# Supplementary Note: Stepwise Redesign of an Antibody Fv against a Sigma 54 Modulation/S30EA-like Ribosomal Protein

The target was a Sigma 54 modulation/S30EA-like ribosomal protein from Pseudomonadota.

Target sequence: MRIKISTDNSMDGSEGLANAIRDLVQNELTNLEDHISSIEVHLSNPVGGTKGETEKHCMLEARLKGQKPTVVTHTALTAEQAAKGAASKMKSSLGSILGKQGDDHQSIRGDLEG

Starting antibody Fv, heavy (H:) and light (L:) chains, each numbered sequentially: VH: EVQLVESGGGLVQPGGSLRLSCAASGYTFSSSLMNWVRQAPGKGLEWMGWIYPSSGRTIYADSVKGRFTFSLDTSKSTAYLQMNSLRAEDTAVYYCAREEWGDILDYWGQGTLVTVSS VL: DIQMTQSPSSLSASVGDRVTITCKASQNIMDSLAWYQQKPGKAPKALIYSANRLQSGVPYRFSGSGSGTDFTLTISSLQPEDFATYYCQQTAVVPYTFGQGTKVEIK

Backbone model:
């Protein structure tokens, strides 16, 4: 599973932070790994936000094989918390999509009498 | 104080084009997402997408993808909505709205009316 | 896309009444729900974010509750300026869909 990490200006772009975020996202999505072709994580540190001192924003984009990308967002006090929240939303959304595909595959064979 | 002012609305024929502007002031333009939302007369709100002023990254709702383009001029703290191939169902009041960190659209412009009619 | 269904579509109430509006999401959105108030001819105004957090400058008679799929906006004692249309919006998954609105009218 390929995970690309990008950060906005003012964000700490250290390899340590990027590795921590990659691990959080991979751990949360590990059960869906075989269905995911790519993941992009975009982190930003909004300067001058009105909801407190500084909050971190995570946009997480994941592409299921052969599907449109799914995009989720989450905001929290730390980059790790923002990424974990976004990953949780992504897991829920992708799980729903994959559950529907399985049901559609099986449901069509029903007995048809007109 | 945070202010958003839309302009550029008007009457246009089907298949035509129009560009809307959203002038922002009172905050750091690059620090928030700029959303576009429309409301057909007598109807509810429809989210159209957003642009991230710090990077220019865009997301579009399927209803406008391919026909509408978000852009910005950061030197003027202004976002733009280019509308092409307009249809009668695009008739609406168009709002720009600031998104505070993925939680809420906390400041809205007054809206600008676009009427698509032959 | 996530569908957001509000109930009721409209209601009539008197000043001083307790008003409750519900919003149901078609899938789990955690607490990523916002509420807006809109008066005729005006832009929407932000009320509640993260399901239960009051936006700055909004009167304390407004409150929000819920998580997952079921959410509620409550006005504890309706005031004359509260007659408006109210919208919920999910902000978990793009596209950020709105509910269809609930019109609160004077009885």
């Amino acid at each position: 599973m390929r995970i690309k990490i990008s950060t906005d200006n003012s964000m700490d772009g250290s390899e340590g932070l990027a590795n921590a975020i990659r691990d959080l996202v991979q751990n949360e999505l590990t059960n869906l790994e075989d269905h995911i072709s790519s993941i992009e994580v975009h982190l930003s540190n909004p300067v001058g936000g009105t909801k407190g001192e500084t909050e971190k924003h995570c946009m997480l984009e994941a592409r299921l094989k052969g599907q449109k990308p799914t995009v989720v967002t989450h905001t929290a006090l730390t980059a790790e918390q923002a990424a974990k929240g976004a990953a949780s939303k992504m897991k829920s959304s992708l799980g729903s999509i994959l559950g529907k595909q399985g049901d559609d595959h099986q449901s069509i064979r029903g007995d048809l009498e007109g | 104080e945070v202010q958003l002012v839309e302009s550029g609305g008007g009457l246009v024929q089907p298949g035509g084009s129009l560009r809307l502007s959203c002038a922002a002031s009172g905050y750091t333009f690059s620090s928030s997402l700029m959303n576009w939302v429309r409301q057909a007369p007598g109807k509810g709100l429809e989210w159209m997408g957003w642009i991230y002023p710090s990077s220019g990254r865009t997301i579009y709702a399927d209803s406008v993808k391919g026909r509408f383009t978000f852009s910005l001029d950061t030197s003027k703290s202004t976002a733009y909505l280019q509308m092409n191939s307009l249809r009668a169902e695009d008739t609406a009041v168009y709002y720009c709205a600031r998104e505070e960190w993925g939680d809420i659209l906390d400041y809205w412009g007054q809206g600008t009316l676009v009427t698509v009619s032959s | 896309d996530i569908q957001m269904t509000q109930s009721p579509s409209s209601l009539s109430a008197s000043v001083g009444d307790r008003v409750t509006i519900t919003c149901k999401a078609s899938q789990n959105i955690m607490d990523s729900l916002a509420w807006y108030q809109q008066k005729p001819g005006k832009a929407p105004k932000a009320l509640i974010y993260s399901a239960n957090r009051l936006q700055s400058g909004v009167p304390y008679r407004f409150s929000g509750s819920g998580s997952g799929t079921d959410f509620t906006l409550t006005i504890s004692s309706l005031q004359p300026e509260d007659f408006a249309t109210y919208y919920c919006q999910q902000t978990a998954v793009v596209p950020y869909t709105f509910g269809q609105g609930t019109k609160v009218e004077i009885k």

All structures here were computed, and changes in binding were judged by a structure prediction model's confidence in the interface, not by laboratory measurement.

## 1. Candidate 1

The replacements were H:p.Ser31Arg, H:p.Gly102Glu and L:p.Ser32Lys. Together they were predicted to bind far worse than the starting design, which remained the working design. H:Ser31 (CDR-H1) had only grazed target Val47, and H:Gly102 (CDR-H3) target His57, while L:Ser32 (CDR-L1) hydrogen-bonded to target Lys89. The model could not place the candidate reliably, so its new contacts are unknown. One plausible factor is that L:Lys32 brought a second positive charge towards target Lys89.

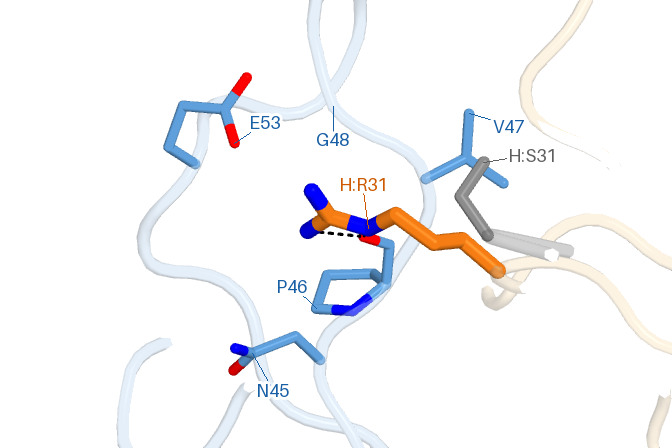
Close-up of H:p.Ser31Arg, with the old side chain in gray, the new one in orange and target residues Asn45, Pro46, Val47, Gly48 and Glu53 in blue. Here and below, any dashes link polar atoms that lie close in one sampled model; the text follows the consensus of the predictions, so the two can differ.

## 2. Candidate 2

A single replacement in CDR-L3, L:p.Ala92Leu, was predicted to bind better and became the working design. L:Ala92 had packed against target Lys89 and shared a backbone-to-backbone hydrogen bond with target Thr73. L:Leu92 kept the packing but not that bond. The pose shifted: H:Ser31 now packed on target Pro46 and H:Glu99 hydrogen-bonded to target Thr73, while H:Arg57 lost its salt bridge with target Glu40. The larger apolar side chain probably covered more of the lysine's carbon chain.

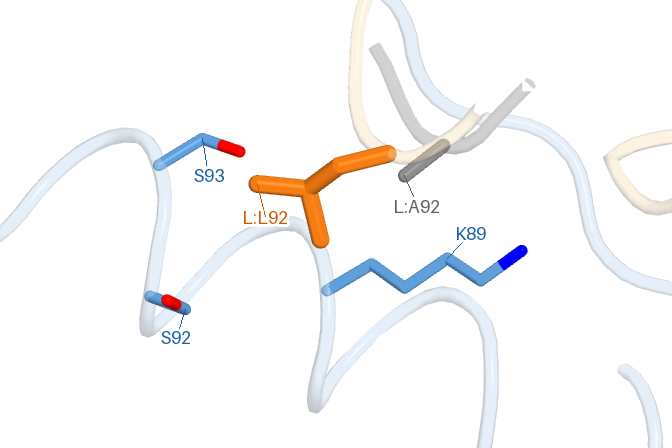
Close-up of L:p.Ala92Leu with target residues Lys89, Ser92 and Ser93.

## 3. Candidate 3

H:p.Leu33Trp, in CDR-H1, was expected to give a far weaker binder, and the working design stood. H:Leu33 had made only slight contact with target Met59 and Thr73. No dependable placement was returned for the tryptophan, so the contacts do not explain the result.

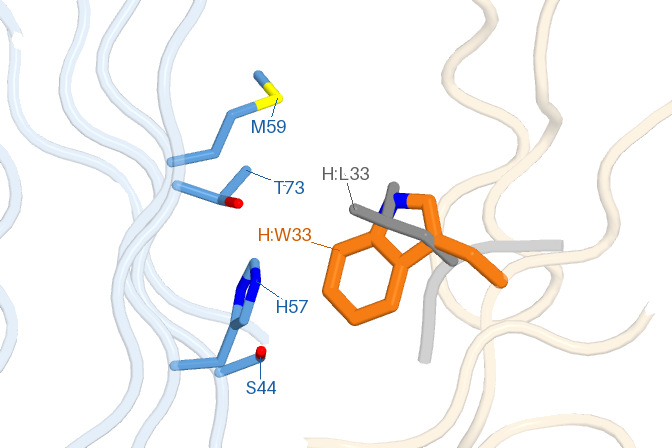
Close-up of H:p.Leu33Trp with target residues Ser44, His57, Met59 and Thr73.

## 4. Candidate 4

The same position received asparagine, H:p.Leu33Asn, and this too was predicted to bind far more weakly. The working design was unchanged. Again the model gave no reliable pose to compare with the light touch of H:Leu33 on target Met59 and Thr73. A polar amide may suit the neighborhood of target Met59 poorly.

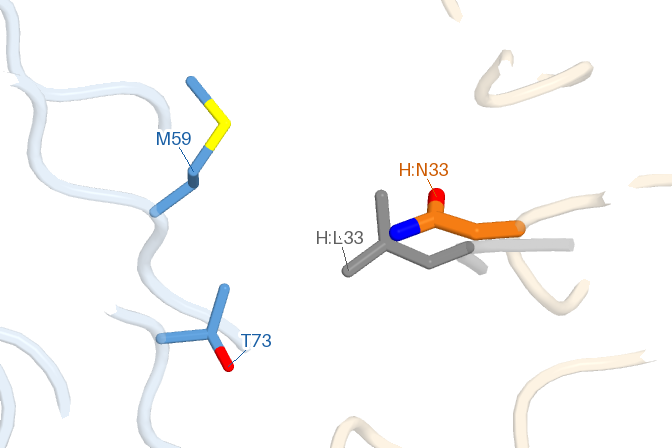
Close-up of H:p.Leu33Asn with target residues Met59 and Thr73.

## 5. Candidate 5

H:p.Leu33Trp returned, now joined by H:p.Glu99Gln (CDR-H3) and L:p.Met30Leu (CDR-L1). This combination was predicted to bind more tightly and became the working design. H:Trp33 packed on target His57 and Thr73, and H:Gln99 kept the hydrogen bond to target Thr73. L:Leu30 packed only on target Ser92, where L:Met30 had also covered Ser88 and Lys89. As the pose shifted, H:Arg57 gained packing on target Met59, while H:Glu100 and H:Trp101 lost hydrogen bonds to target His57. The broad aromatic surface of H:Trp33 may have helped, but tryptophan alone had fared badly, so the gain belongs to the set.

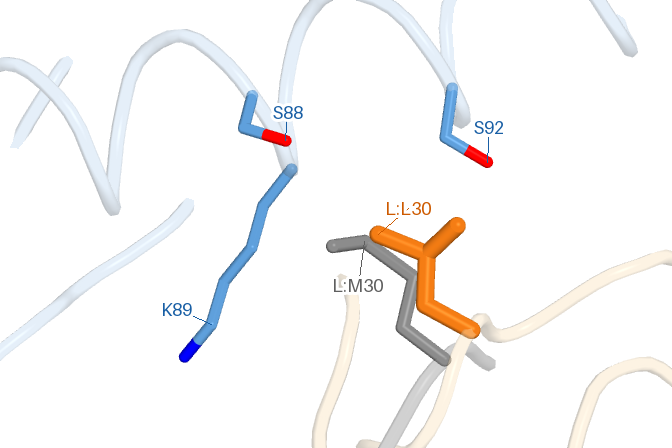
Close-up of L:p.Met30Leu with target residues Ser88, Lys89 and Ser92.

## 6. Candidate 6

H:p.Ser31Gln, H:p.Ser54Met and L:p.Asn28Ser were introduced together. The result was expected to be a far weaker binder and was not carried forward. H:Ser31 had packed on target Pro46, and its backbone had hydrogen-bonded to target His57. H:Ser54 (CDR-H2) lay at the edge of target Asp8 and Ser44, and L:Asn28 (CDR-L1) near target Ser92 and Ser96. With no confident placement, the cause cannot be assigned; the bulkier glutamine may have disturbed the close fit at H:31.

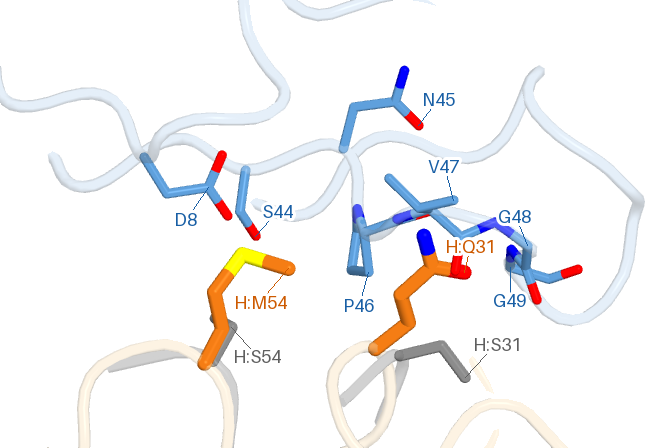
Close-up of H:p.Ser31Gln and H:p.Ser54Met, laid onto the earlier design's pose, with target residues Asp8, Ser44, Asn45, Pro46, Val47, Gly48 and Gly49.

## 7. Candidate 7

The replacements H:p.Trp33Leu, H:p.Arg57Thr and H:p.Trp101Phe were predicted to bind far worse, leaving the working design in place. H:Trp33 had packed on target His57 and Thr73. H:Arg57 (CDR-H2) had packed on target Met59 and formed a salt bridge with target Glu61. H:Trp101 (CDR-H3) had covered target Lys51, Glu55, Thr75, Ala76 and Leu77. The model settled on no clear pose. Reduced packing surface is a reasonable suspect, though the three changes cannot be separated.

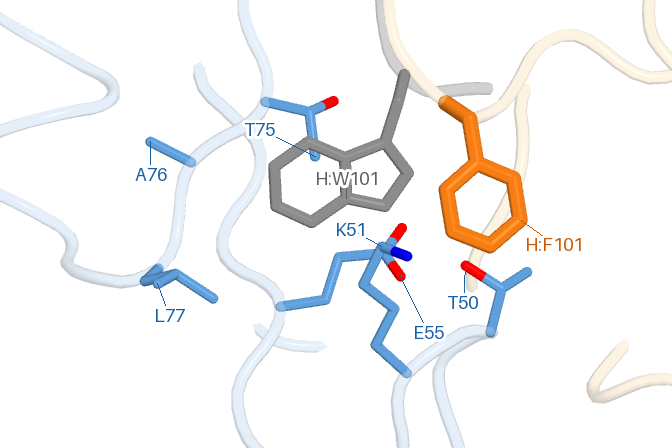
Close-up of H:p.Trp101Phe, laid onto the earlier design's pose, with target residues Thr50, Lys51, Glu55, Thr75, Ala76 and Leu77.

## 8. Candidate 8

H:p.Ser32Arg, H:p.Glu100Arg and L:p.Leu30Gly gave a candidate predicted to bind far more weakly; the working design was retained. H:Ser32 had brushed target Thr50 and His57, H:Glu100 had packed on target Thr50 with its negative charge near that of target Glu55, and L:Leu30 had packed on target Ser92. H:Arg100 offered target Glu55 an opposite charge, yet no reliable pose emerged. Glycine's lack of a side chain at L:30 may have contributed.

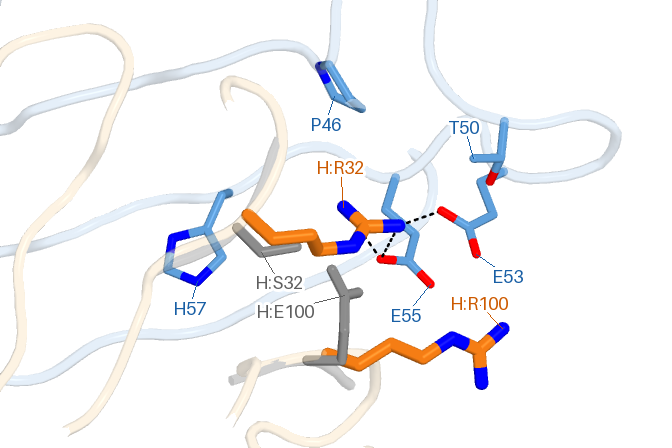
Close-up of H:p.Glu100Arg and H:p.Ser32Arg with target residues Pro46, Thr50, Glu53, Glu55 and His57.

## 9. Candidate 9

H:p.Ser31Arg, H:p.Arg57Pro and L:p.Ser32Thr were combined, and the candidate was expected to be a far weaker binder. It was set aside. Before the change, H:Ser31 packed on target Pro46 and its backbone bonded to target His57, H:Arg57 packed on target Met59 and paired with target Glu61, and L:Ser32 only skimmed target Lys89. The new pose was too uncertain to read. Proline restricts the backbone as well as removing the arginine's charge, which may have hurt.

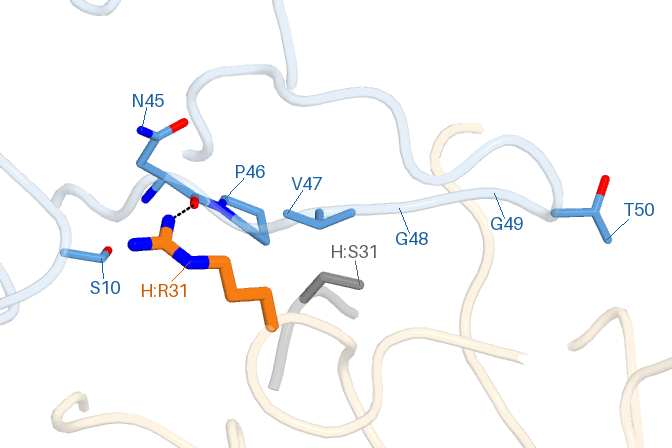
Close-up of H:p.Ser31Arg with target residues Ser10, Asn45, Pro46, Val47, Gly48, Gly49 and Thr50.

## 10. Candidate 10

H:p.Ser32Tyr, tested alone in CDR-H1, was predicted to bind far worse, so the working design held. The serine had made little contact with target Thr50 and His57. The model found no convincing position for the tyrosine, whose greater bulk may have been hard to fit in this version of the interface.

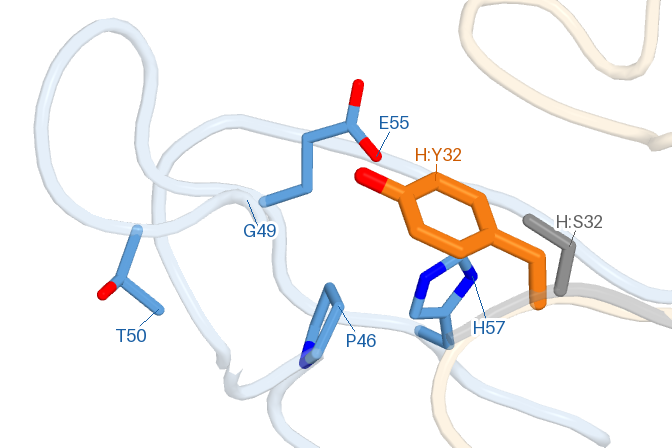
Close-up of H:p.Ser32Tyr with target residues Pro46, Gly49, Thr50, Glu55 and His57.

## 11. Candidate 11

H:p.Glu100Gly, H:p.Trp101Phe and L:p.Tyr96Phe were predicted to leave binding essentially unchanged, and the working design was kept. The backbone of H:Gly100 hydrogen-bonded to target Thr75, replacing the glutamate's packing on target Thr50. H:Phe101 retained all the tryptophan's packing except that on target Lys51. In CDR-L3, L:Phe96 exchanged a hydrogen bond to target Thr73 for packing on it. H:Trp33 also reached target Cys58 and Met59, and H:Arg98 formed a salt bridge with target Glu55. These gains and losses may have offset one another.

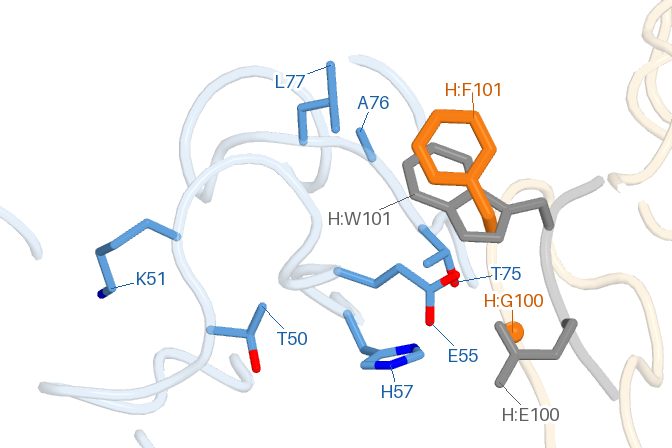
Close-up of H:p.Trp101Phe and H:p.Glu100Gly with target residues Thr50, Lys51, Glu55, His57, Thr75, Ala76 and Leu77.

## 12. Candidate 12

H:p.Glu100Gly appeared again, this time with H:p.Trp101Leu. The pair was predicted to bind better and became the working design. The backbone of H:Gly100 bonded to target Thr75, and H:Leu101 packed on target Glu55, Ala76 and Leu77, giving up the tryptophan's contacts with target Lys51 and Thr75. After a shift in pose, H:Thr28 hydrogen-bonded to target Glu53 through both backbone and side chain, and H:Trp33 packed on target Met59. Removing the negative charge of H:Glu100 from beside target Glu55 probably helped, though the two replacements were not tested apart.

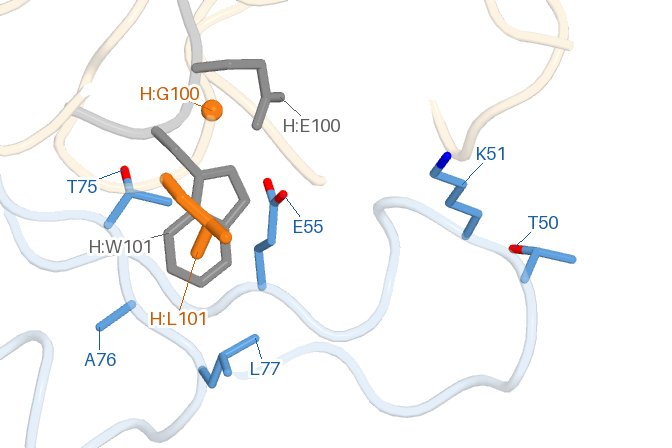
Close-up of H:p.Trp101Leu and H:p.Glu100Gly with target residues Thr50, Lys51, Glu55, Thr75, Ala76 and Leu77.

## 13. Candidate 13

With H:p.Ser31Arg, H:p.Leu101Trp and L:p.Leu92Val, the candidate was predicted to bind far more weakly and was not adopted. H:Arg31 packed on target Ser10, Asn45, Pro46 and Val47 and gained hydrogen bonds to Asn45 and Val47, but the former backbone bond to target His57 was gone. H:Trp101 no longer packed on target Ala76 or Leu77, while L:Val92 still packed on target Lys89. The shifted pose also lost the bonds from H:Thr28 to target Glu53 and the packing of H:Trp33 on target Met59. Local gains around the arginine apparently did not compensate for these losses.

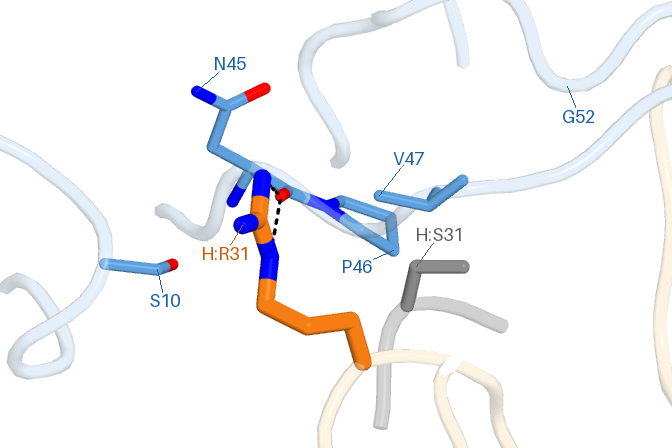
Close-up of H:p.Ser31Arg with target residues Ser10, Asn45, Pro46, Val47 and Gly52.

## 14. Candidate 14

L:p.Leu92Asp, a single replacement, was expected to produce a far weaker binder; the working design stayed. L:Leu92 had packed on target Lys89, whereas L:Asp92 made only faint contact with it and with target Val72. No salt bridge to the lysine appeared in the model. The loss of apolar surface is the likeliest reason, despite the favorable pairing of charges.

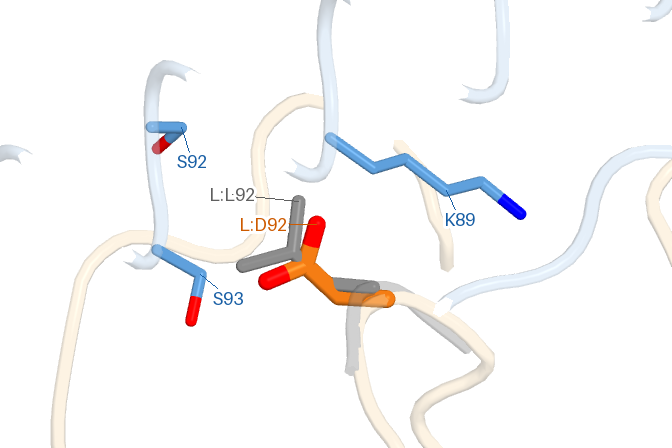
Close-up of L:p.Leu92Asp with target residues Lys89, Ser92 and Ser93.

## 15. Candidate 15

H:p.Arg57Ile, H:p.Leu101Phe and L:p.Val93Ala were predicted to bind worse, and the working design was unchanged. H:Ile57 packed on target His42 and Met59 but gave up the salt bridge with target Glu61. H:Phe101 kept the leucine's contacts and added target Thr75. In CDR-L3, L:Ala93 lost most of the valine's packing on target Val72 and Ser93, a possible cost of its smaller side chain.

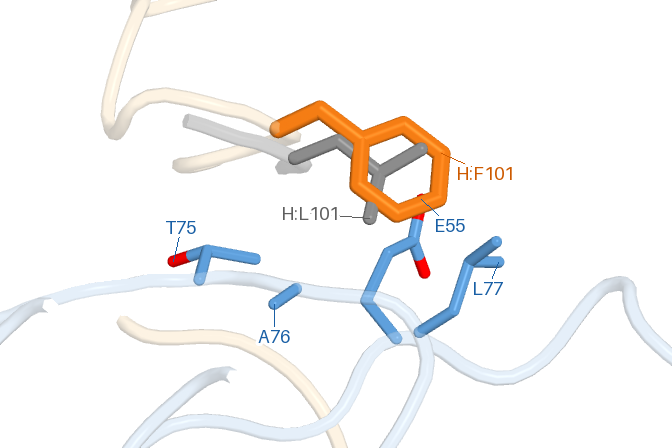
Close-up of H:p.Leu101Phe with target residues Glu55, Thr75, Ala76 and Leu77.

## 16. Candidate 16

H:p.Ser32Tyr and H:p.Arg57Ile together were predicted to make no real difference, so the working design was not replaced. H:Tyr32 packed on target Glu55 and His57, where the serine had barely reached His57. H:Ile57 again exchanged the salt bridge with target Glu61 for packing on target His42 and Met59. New packing may have balanced the lost charge pairing.

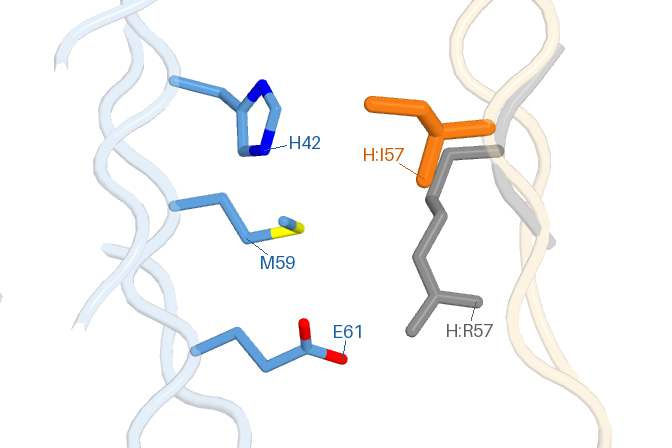
Close-up of H:p.Arg57Ile with target residues His42, Met59 and Glu61.

## 17. Candidate 17

H:p.Ser32Asp, H:p.Gly100Glu and H:p.Leu101Trp were predicted to bind more weakly than the working design, which was retained. H:Asp32 still made minimal contact with target His57. H:Glu100 lost the glycine's backbone bond to target Thr75 and sat near the like charge of target Glu55. H:Trp101 packed broadly, from target Lys51 to Leu77, and hydrogen-bonded to target Glu55. Elsewhere, H:Thr28 lost its bonds to target Glu53 and H:Tyr52 its bond to target Asp8. The restored charge repulsion may have outweighed the tryptophan's extra contacts.

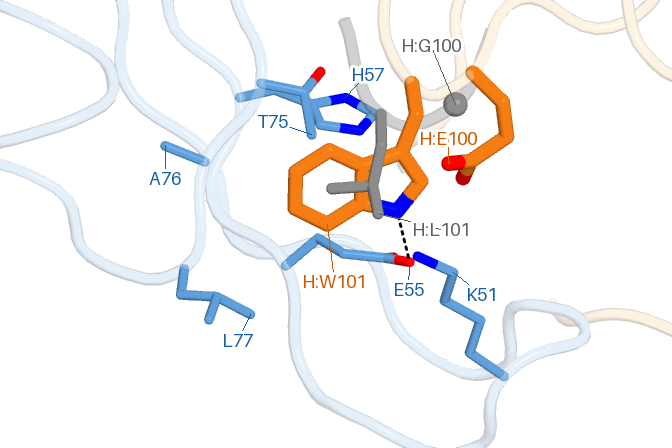
Close-up of H:p.Leu101Trp and H:p.Gly100Glu with target residues Lys51, Glu55, His57, Thr75, Ala76 and Leu77.

## Final design

Candidate 12 was the overall best, and was predicted to bind far better than the starting design. It carried H:p.Leu33Trp, H:p.Glu99Gln, H:p.Glu100Gly, H:p.Trp101Leu, L:p.Met30Leu and L:p.Ala92Leu. Whether it truly binds is unknown.

Final sequence: VH: EVQLVESGGGLVQPGGSLRLSCAASGYTFSSSWMNWVRQAPGKGLEWMGWIYPSSGRTIYADSVKGRFTFSLDTSKSTAYLQMNSLRAEDTAVYYCARQGLGDILDYWGQGTLVTVSS VL: DIQMTQSPSSLSASVGDRVTITCKASQNILDSLAWYQQKPGKAPKALIYSANRLQSGVPYRFSGSGSGTDFTLTISSLQPEDFATYYCQQTLVVPYTFGQGTKVEIK

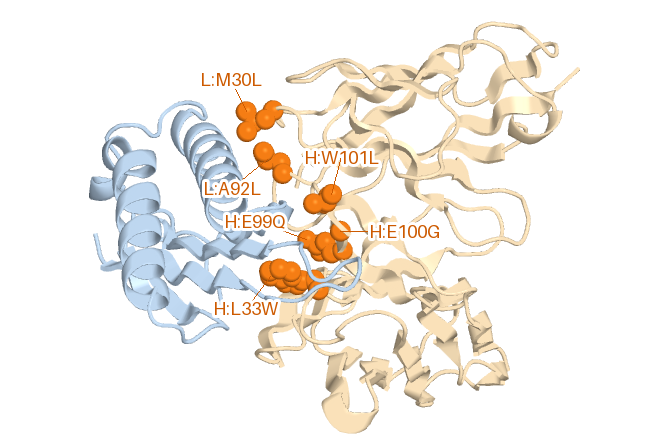
The whole final complex, with the target in pale blue, the binder in pale orange and the side chains that differ from the start as orange spheres.

## What this target wants from a binder

The predictions favored apolar packing framed by a few polar anchors. At L:92, leucine on target Lys89 was preferred to alanine and, in a separate single test, to aspartate. At H:33, tryptophan packed well on target His57, Met59 and Thr73, but only alongside other replacements; asparagine fared badly in an earlier design. At H:101, leucine suited target Ala76 and Leu77, and larger aromatics brought no clear advantage.

Glycine at H:100 seemed preferable to glutamate beside target Glu55, although other replacements always accompanied it. Among the anchors, H:Thr28 met target Glu53, H:Arg98 paired with target Glu55, and H:Asp103 paired with target Lys89. The pairing of H:Arg57 with target Glu61 appeared dispensable when isoleucine came with H:Tyr32. In CDR-L3, L:Val94 joined its backbone to that of target Val71, and L:Val93 packed on target Val72.

The predictions advise against arginine at H:31, which accompanied a large loss all three times, though never alone. Tyrosine at H:32 depended on its surroundings. Added contacts were no guarantee of better predicted binding, especially when they displaced others.